A glutamine on a helix of chorismate mutase, from Gammaproteobacteria, stands out in this site: all three binding loops of the starting nanobody meet it. Beside it lie a hydrophobic patch and a cluster of charged side chains.

Target sequence: MPNSTVPEELLSLRQQIDTLDDEILNLLARRFQVTAEVGKLKASKKLDSVDEARERQKLEELQEQARSKDLNPEFILHLFQMIFAEVVNNHQSYRQ

Starting nanobody: QVQLQESGGGLVQAGGSLRLSCAVSGSISRLYAVGWYRQAPGKQREFVASIFLLGSTKYRDSVKGRFTISRDNAKNTVYLQMNSLKPEDTAVYYCNAALYVDSDGGEVRDYWGQGTQVTVSS

This is the structural model for those sequences.
């Protein structure tokens, strides 16, 4: 009975959003697996390479891609900064 | 690549207050955390407080309840409000910034300011 009062168009859009949210979570999980492998590789081979120019370029490219996809570049910068912080936290647990 | 400019130090009597500022410029898009350390003569540099990009804060136990760290994102400035100062708080206070040097590998590197003297007289 309560469900019959919600427009079908709204229910369809909500289901599309739920599907996209699941895809985002899957991509994030996979990304964290890859960055964990990077950290393990650098630790196991004692790589100490740092490329601050590459890090700056990476953020610039993310913002350019955001604009090309009609996304707010500042929002995307903050989103990836949160993702990077979680990668740092994951790698600190490996080094304990 | 990043410049840290501390200010706000000085001489204050016990029980008084000071507010330290750290203006951060340069490669701020790579910023992970900003904080304060301090070093008294003949002692090792010790952690005081940090504020992380996501807004969480961390304090040395001996300053909890007396010191507050905050950030003004519009000015790219981090503040340390120091209340109820004690002679034991006398030190050079250094701003510290941790920046990503490899975001894929989860690596940060510390950068340091020049320091600002805080002297608390009895």
């Amino acid at each position: 009975m309560p469900n019959s009062t919600v427009p079908e168009e709204l229910l369809s859009l909500r289901q599309q959003i739920d599907t996209l949210d699941d895809e985002i979570l899957n991509l994030l999980a996979r990304r964290f697996q890859v960055t964990a492998e990077v950290g393990k590789l650098k630790a196991s081979k004692k790589l100490d390479s740092v490329d601050e120019a590459r890090e700056r370029q990476k953020l610039e490219e993310l913002q350019e891609q955001a604009r090309s996809k009609d996304l707010n570049p500042e929002f995307i910068l903050h989103l990836f900064q949160m993702i990077f912080a979680e990668v740092v936290n994951n790698h600190q647990s490996y080094r304990q | 690549q990043v410049q840290l400019q501390e200010s706000g130090g000085g001489l204050v009597q016990a029980g008084g207050s000071l507010r330290l500022s750290c203006a951060v410029s340069g490669s701020i898009s790579r910023l992970y955390a900003v904080g304060w350390y301090r070093q008294a003569p003949g002692k090792q540099r010790e952690f005081v407080a940090s504020i992380f990009l996501l807004g969480s804060t961390k304090y040395r136990d001996s300053v909890k309840g007396r010191f507050t760290i905050s950030r003004d994102n519009a000015k790219n400035t981090v503040y340390l409000q120091m209340n109820s100062l004690k002679p034991e708080d006398t030190a050079v206070y250094y701003c510290n910034a941790a920046l990503y040097v490899d975001s894929d590998g989860g690596e940060v590197r510390d950068y340091w300011g020049q320091g600002t003297q805080v002297t608390v007289s009895s």

Every structure and outcome here is a computed view of the interface, not a laboratory measurement. Numbering is sequential along each chain, not an antibody scheme. Each mutant is made from the best binder so far, the incumbent, and compared with it.

## Mutant 1: L53I and L54F

In CDR2, L53 rests against that glutamine, target Q81, and L54 against target M82. The thing to know about L53I with L54F is that it leaves the predicted interaction about the same, so the incumbent stays. I53 keeps its contact, and F54 spreads over target Q81, M82 and A85 without evident benefit.

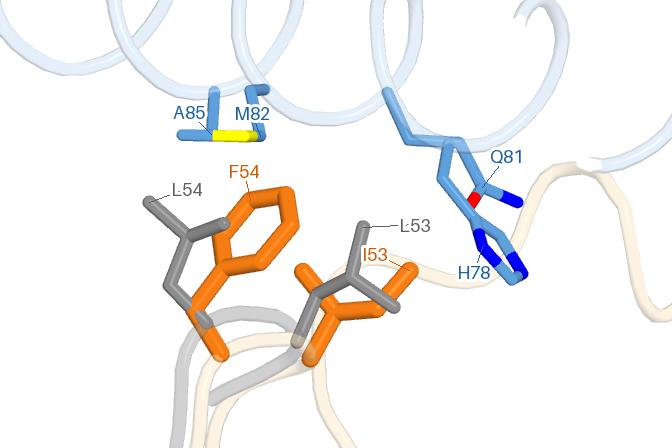
L53I and L54F, old side chains gray and new ones orange, with target H78, Q81, M82 and A85 in blue. Here and below, any dashes link polar atoms that lie close in one sampled model; the text counts only contacts that most of the models share.

## Mutant 2: R30Y and Y32H

In CDR1, R30 forms a salt bridge with target E52, while Y32 covers target A85 and V88. Variant R30Y/Y32H is predicted to behave as a severely compromised binder. It cannot be placed reliably, and neither mutation can be blamed separately.

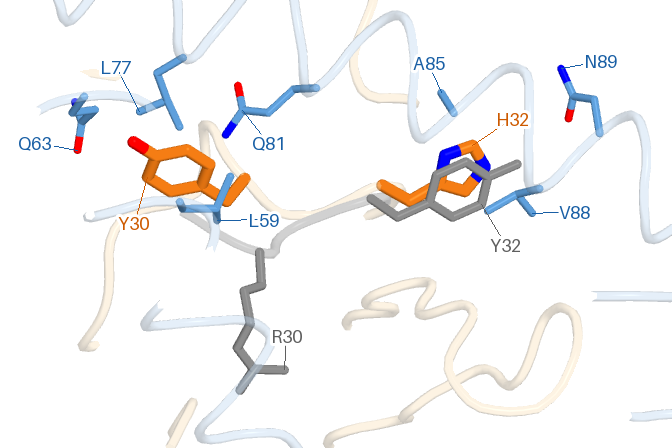
R30Y and Y32H overlaid on the earlier pose, near target L59, Q81, A85 and V88.

## Mutant 3: D102R

D102, in CDR3, pairs with target K42 but also sits near the like-charged target E55. The modelled interface after D102R is plausibly far less stable. No dependable pose emerges; a long, positive side chain probably crowds and repels the lysine.

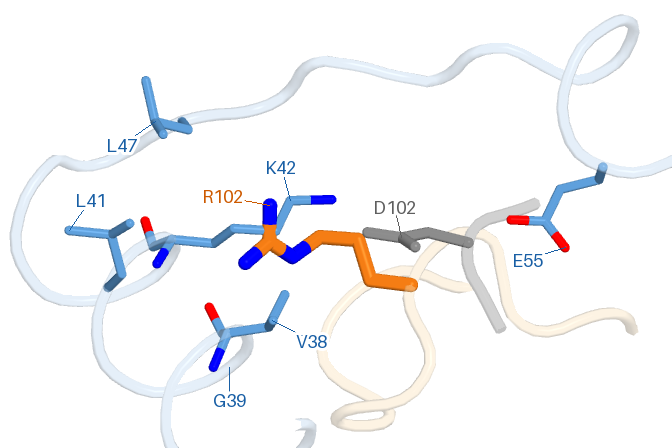
D102R overlaid on the earlier pose, near target K42 and E55.

## Mutant 4: D104Q and R109K

In CDR3, D104 forms salt bridges with target R31, R54 and K58, and R109 touches target V50. With D104Q and R109K, the prediction is that the binder may well bind less avidly. Its placement is uncertain, but removing a negative charge from this basic cluster is a likely cost.

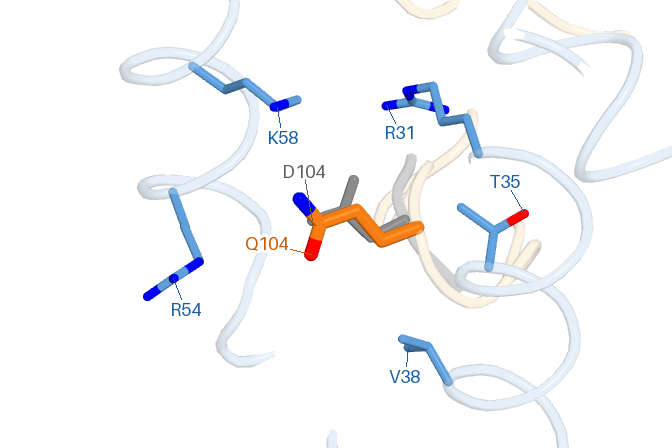
D104Q beside target R31, R54 and K58.

## Mutant 5: Y100R and G106F

In CDR3, Y100 lies on target F84, A85 and V88 and hydrogen-bonds to the backbone of target Q81 and A85; G106 grazes target V87, V88 and H91. The Y100R/G106F variant's predicted binding greatly underperforms the incumbent's. With no reliable pose, charge on a hydrophobic patch and crowding at the glycine both remain possible causes.

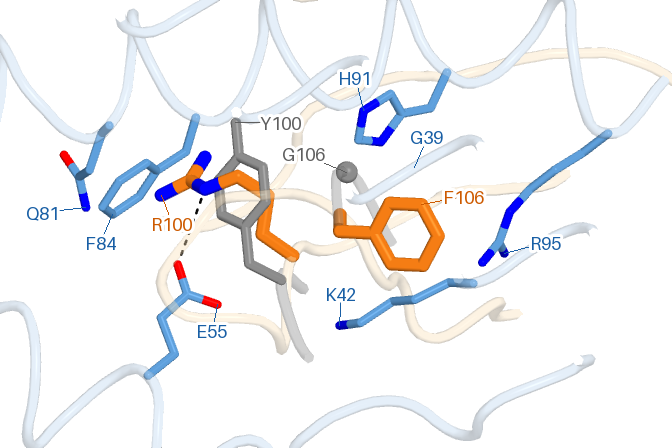
Y100R and G106F with target K42, E55, F84 and H91.

## Mutant 6: Y32F and L53N

Y32 contacts target A85 and V88, and L53 contacts target Q81. The thing to know about Y32F with L53N is that it sharply weakens the predicted interaction. The new contacts are unresolved; losing either the tyrosine's hydroxyl or the leucine's nonpolar surface could be responsible.

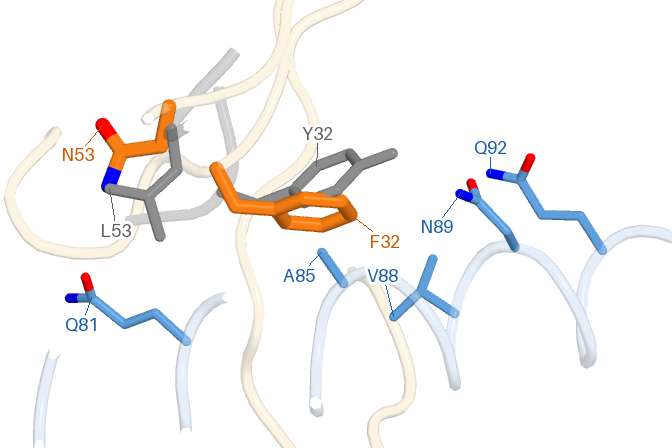
Y32F and L53N with target Q81, A85, V88 and N89.

## Mutant 7: D102S and S103N

D102 pairs with target K42, while S103 hydrogen-bonds to target E55 and K58 and touches target F84. Variant D102S/S103N behaves in the prediction as a badly compromised binder. It finds no settled pose, perhaps because a salt bridge disappears while a larger side chain disturbs the hydrogen bonds next door.

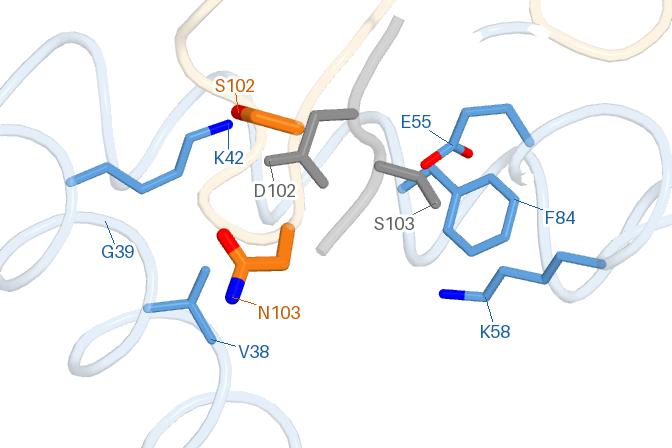
D102S and S103N overlaid on the earlier pose, near target K42, E55, K58 and F84.

## Mutant 8: Y100L and D104W

Y100 covers the patch around target F84, and D104 engages the target's basic cluster. The computed interface after Y100L and D104W is plausibly much less stable. The geometry is unclear, though a bulky, uncharged ring seems ill suited to replace the aspartate.

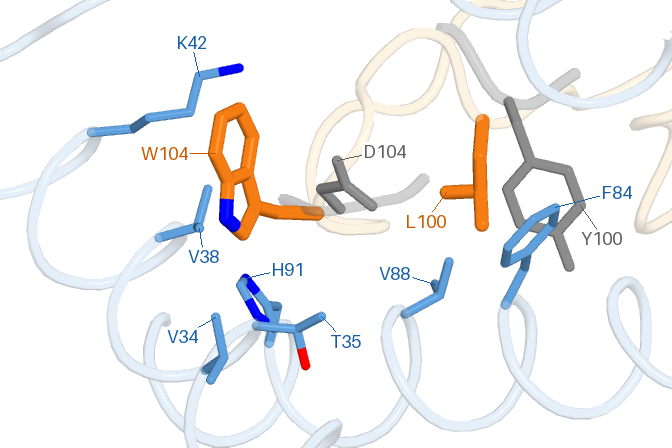
Y100L and D104W overlaid on the earlier pose, near target T35, V38, F84 and V88.

## Mutant 9: L53H and V101F

L53 touches target Q81, and V101, in CDR3, sits against target V50 and E52. With L53H and V101F, the modelled binder may well bind far less avidly. No trustworthy pose shows why; either ring might fit poorly where an aliphatic side chain sat.

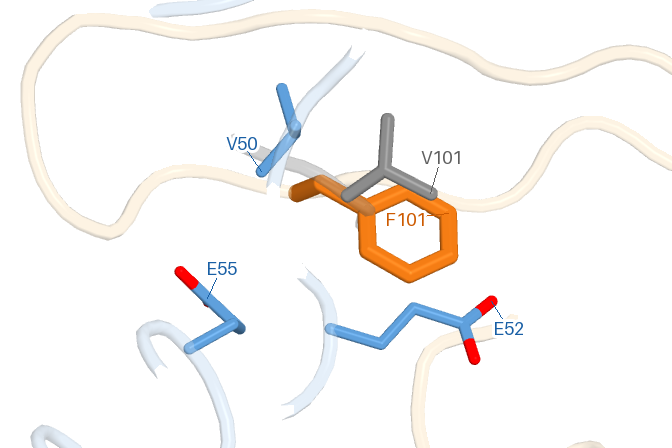
V101F beside target V50, E52 and E55.

## Mutant 10: S29Y and L54N

S29, in CDR1, touches target L77 and hydrogen-bonds through its backbone to target Q81; L54 contacts target M82. The S29Y/L54N variant's predicted binding outperforms the incumbent's, and both mutations carry forward.

Y29 lies across target L77 and H78, while the backbones of binder I28 and L31 now bond to target Q81. N54 has no steady partner, but binder L53 picks up target M82. The added aromatic packing is a plausible cause, though it is not tested alone.

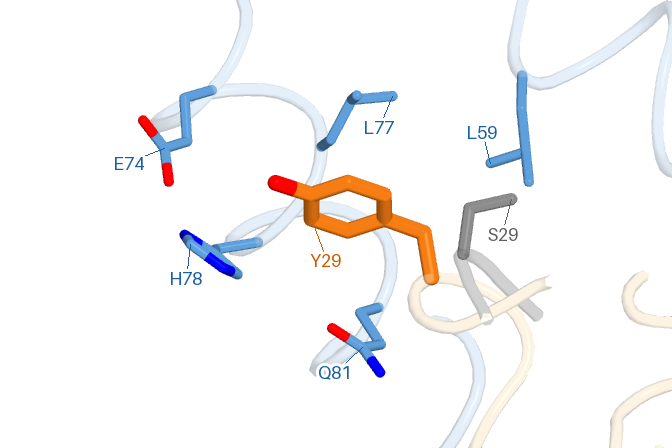
S29Y beside target L77, H78 and Q81.

## Mutant 11: R30Y

R30 now pairs with target E52 and leans on target L59. The thing to know about R30Y is that it greatly weakens the predicted interaction by itself. The pose is unresolved; a rigid ring may not fit where a flexible chain does, which could also explain mutant 2.

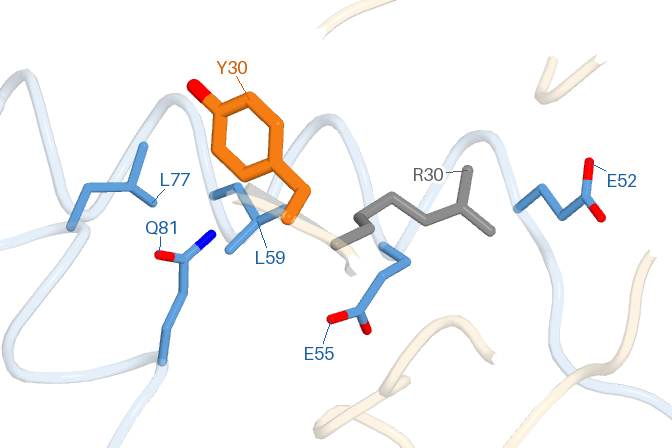
R30Y beside target E52, E55 and L59.

## Mutant 12: Y32W

Y32 covers target A85 and V88 and now hydrogen-bonds to target N89. Variant Y32W is predicted to behave as a compromised binder. W32 keeps the packing but loses that bond, and the backbone bond to target Q81 shifts from binder L31 to Y29. The tyrosine's hydroxyl probably matters, consistent with mutant 6.

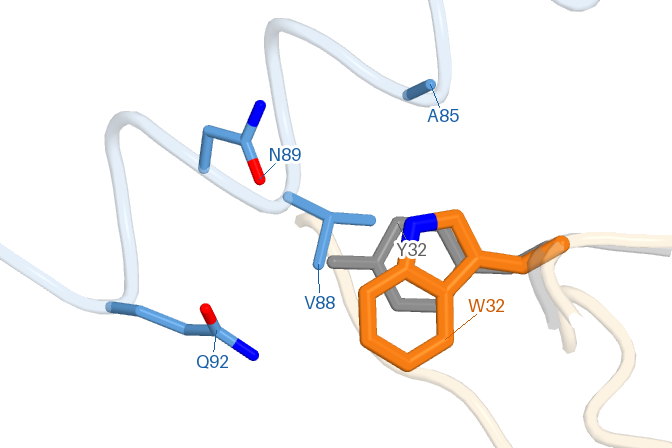
Y32W beside target A85, V88 and N89.

## Mutant 13: L31T and S103R

The backbone of L31 bonds to target Q81, and S103 bonds to target E55 and K58. The modelled interface after L31T and S103R is plausibly far less stable. Its contacts cannot be assigned, but arginine may be too large for the serine's niche and repelled by the nearby lysine.

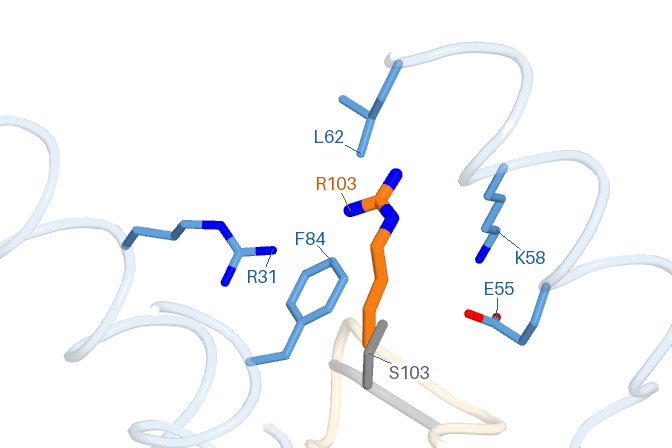
S103R among target R31, E55, K58 and F84.

## Mutant 14: L53I and G105A

L53 touches target Q81 and M82, and the backbone of G105, in CDR3, bonds to target H91. With L53I and G105A, the prediction is that the binder may well bind more avidly, and this becomes the incumbent.

I53 retains only target Q81, A105 keeps the backbone bond, and binder Y29 gains contact with target Q81. These changes explain little. Alanine may stiffen the loop, but its effect is not isolated.

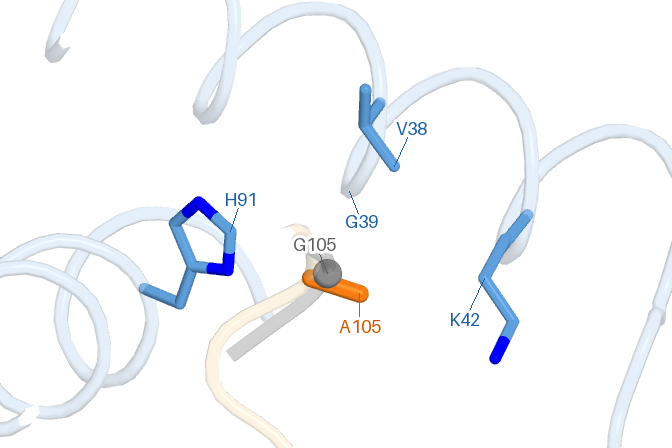
G105A beside target V38, G39, K42 and H91.

## Mutant 15: Y100D and R109K

Y100 still bonds to the target's backbone and covers its hydrophobic patch, while R109 only brushes target V50. The Y100D/R109K variant's predicted binding roughly parallels the incumbent's, so neither mutation is kept.

D100 makes scant contact, K109 makes none consistently, and binder D104 loses target R31. New packing by binder Y32 on target N89 and binder V108 on target V88 may compensate.

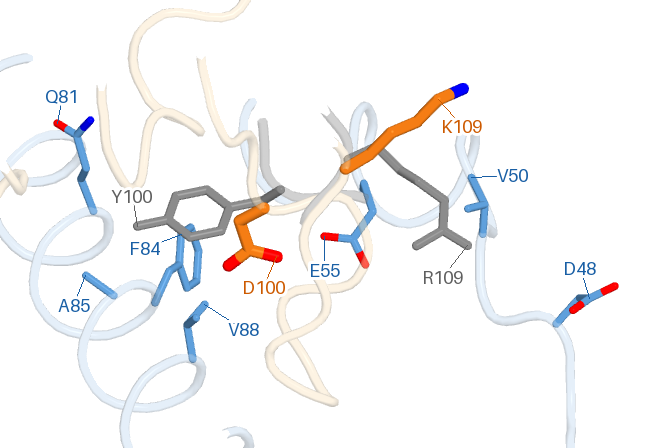
Y100D and R109K with target V50, F84 and V88.

## Mutant 16: Y100I

Y100, with its bonds to the backbone of target Q81 and A85, now changes alone. The thing to know about Y100I is that it strengthens the predicted interaction, and it carries forward.

I100 gives up those bonds but rests on target F84 and V88. Binder Y32 and V108 gain the same packing as in mutant 15, and D104 again loses target R31. Removing the ring probably lets neighbours settle, while isoleucine preserves hydrophobic contact that aspartate cannot.

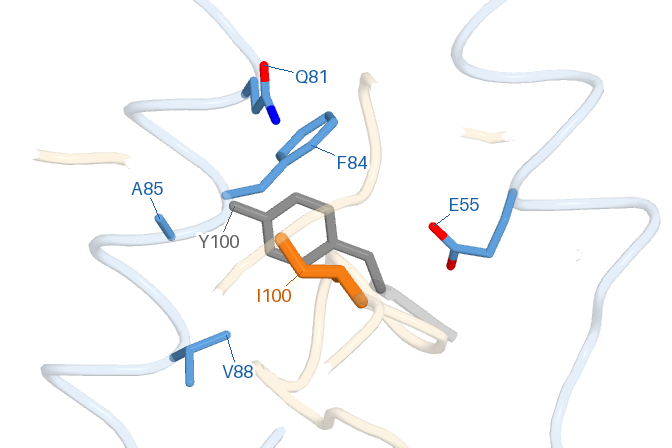
Y100I beside target Q81, F84, A85 and V88.

## Mutant 17: R30M

R30 still bridges to target E52 and touches target L59. Variant R30M behaves in the prediction as roughly equivalent to the incumbent, which stays. M30 nestles against target L59 and F84, suggesting that packing by a flexible chain can replace the salt bridge.

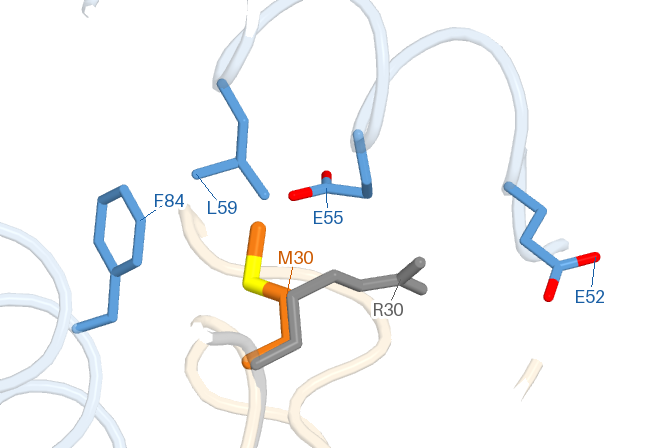
R30M beside target E52, L59 and F84.

## Mutant 18: L31I and S103D

L31 holds target Q81 through its backbone, and S103 bonds to target E55 and K58. The computed interface after L31I and S103D is plausibly less stable.

I31 keeps its bond. D103 pairs with target R31 but brings negative charge beside target E55, while binder D104 and E107 lose their bridges to target K58 and K42, respectively. The extra charge likely upsets this network.

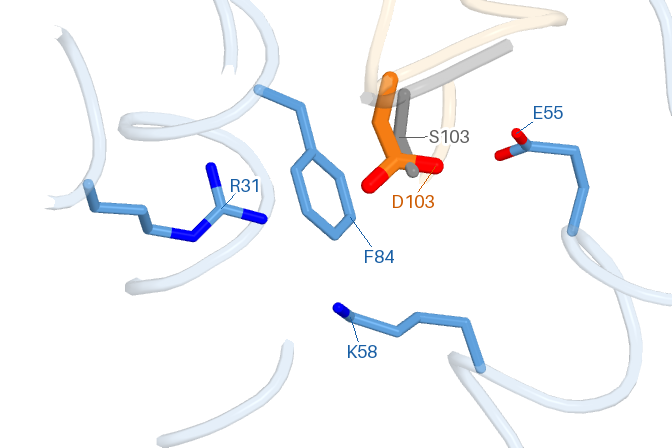
S103D among target R31, E55, K58 and F84.

## Mutant 19: Y29R and D102I

Y29 lies on target L77 and H78, and D102 pairs with target K42. With Y29R and D102I, the modelled binder may well bind far less avidly.

R29 bridges to target E74 but leaves target H78; I102 touches target S49, V50 and D51. Losing the lysine pairing is a likely cost, as in mutants 3 and 7, though either mutation may contribute.

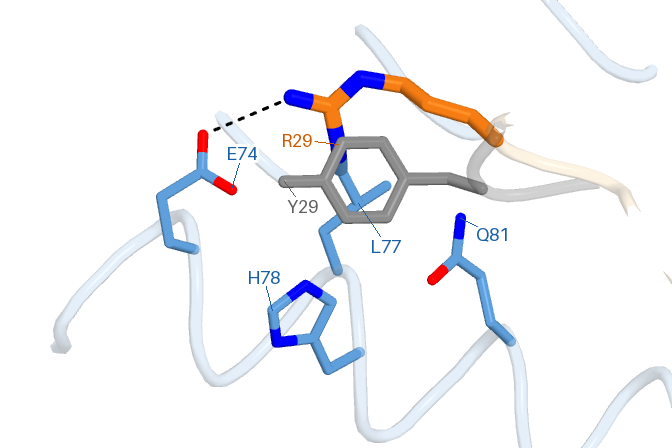
Y29R beside target E74, L77, H78 and Q81.

## What the target favors

The best design is mutant 16, carrying S29Y, L53I, L54N, Y100I and G105A. Its interface is confidently modelled, and its predicted binding is far better than the starting nanobody's.

Final nanobody: QVQLQESGGGLVQAGGSLRLSCAVSGSIYRLYAVGWYRQAPGKQREFVASIFINGSTKYRDSVKGRFTISRDNAKNTVYLQMNSLKPEDTAVYYCNAALIVDSDAGEVRDYWGQGTQVTVSS

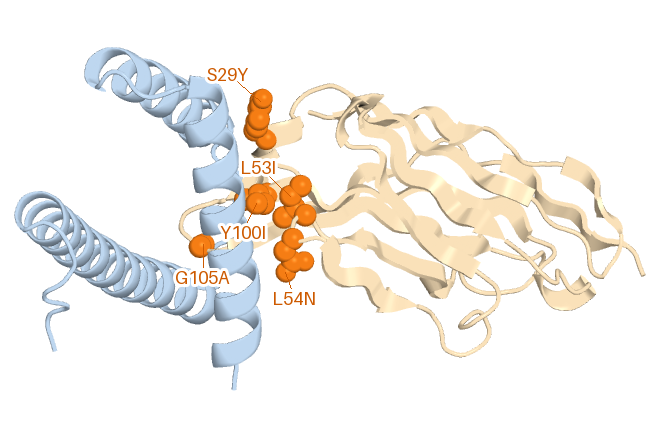
The final complex, target pale blue and binder pale orange, with side chains that differ from the start as orange spheres.

Along the helix bearing target Q81, the predictions favor backbone hydrogen bonds to that glutamine from binder I28 and L31, with aliphatic I53 alongside. They also favor tyrosine at binder position 29 over target L77 and H78, tyrosine at 32 reaching target N89, and isoleucine at 100 on target F84 and V88. Binder position 30 accepts flexible arginine or methionine.

On the charged side, they favor binder D102 and E107 facing target K42, D104 facing target R54 and K58, and small, neutral S103 between the aspartates, with the backbone of A105 bonded to target H91.

They disfavor tyrosine at binder position 30, tryptophan at 32 and arginine at 102. On the evidence of paired mutations only, they also argue against enlarging or charging position 103 and removing the acid at 104.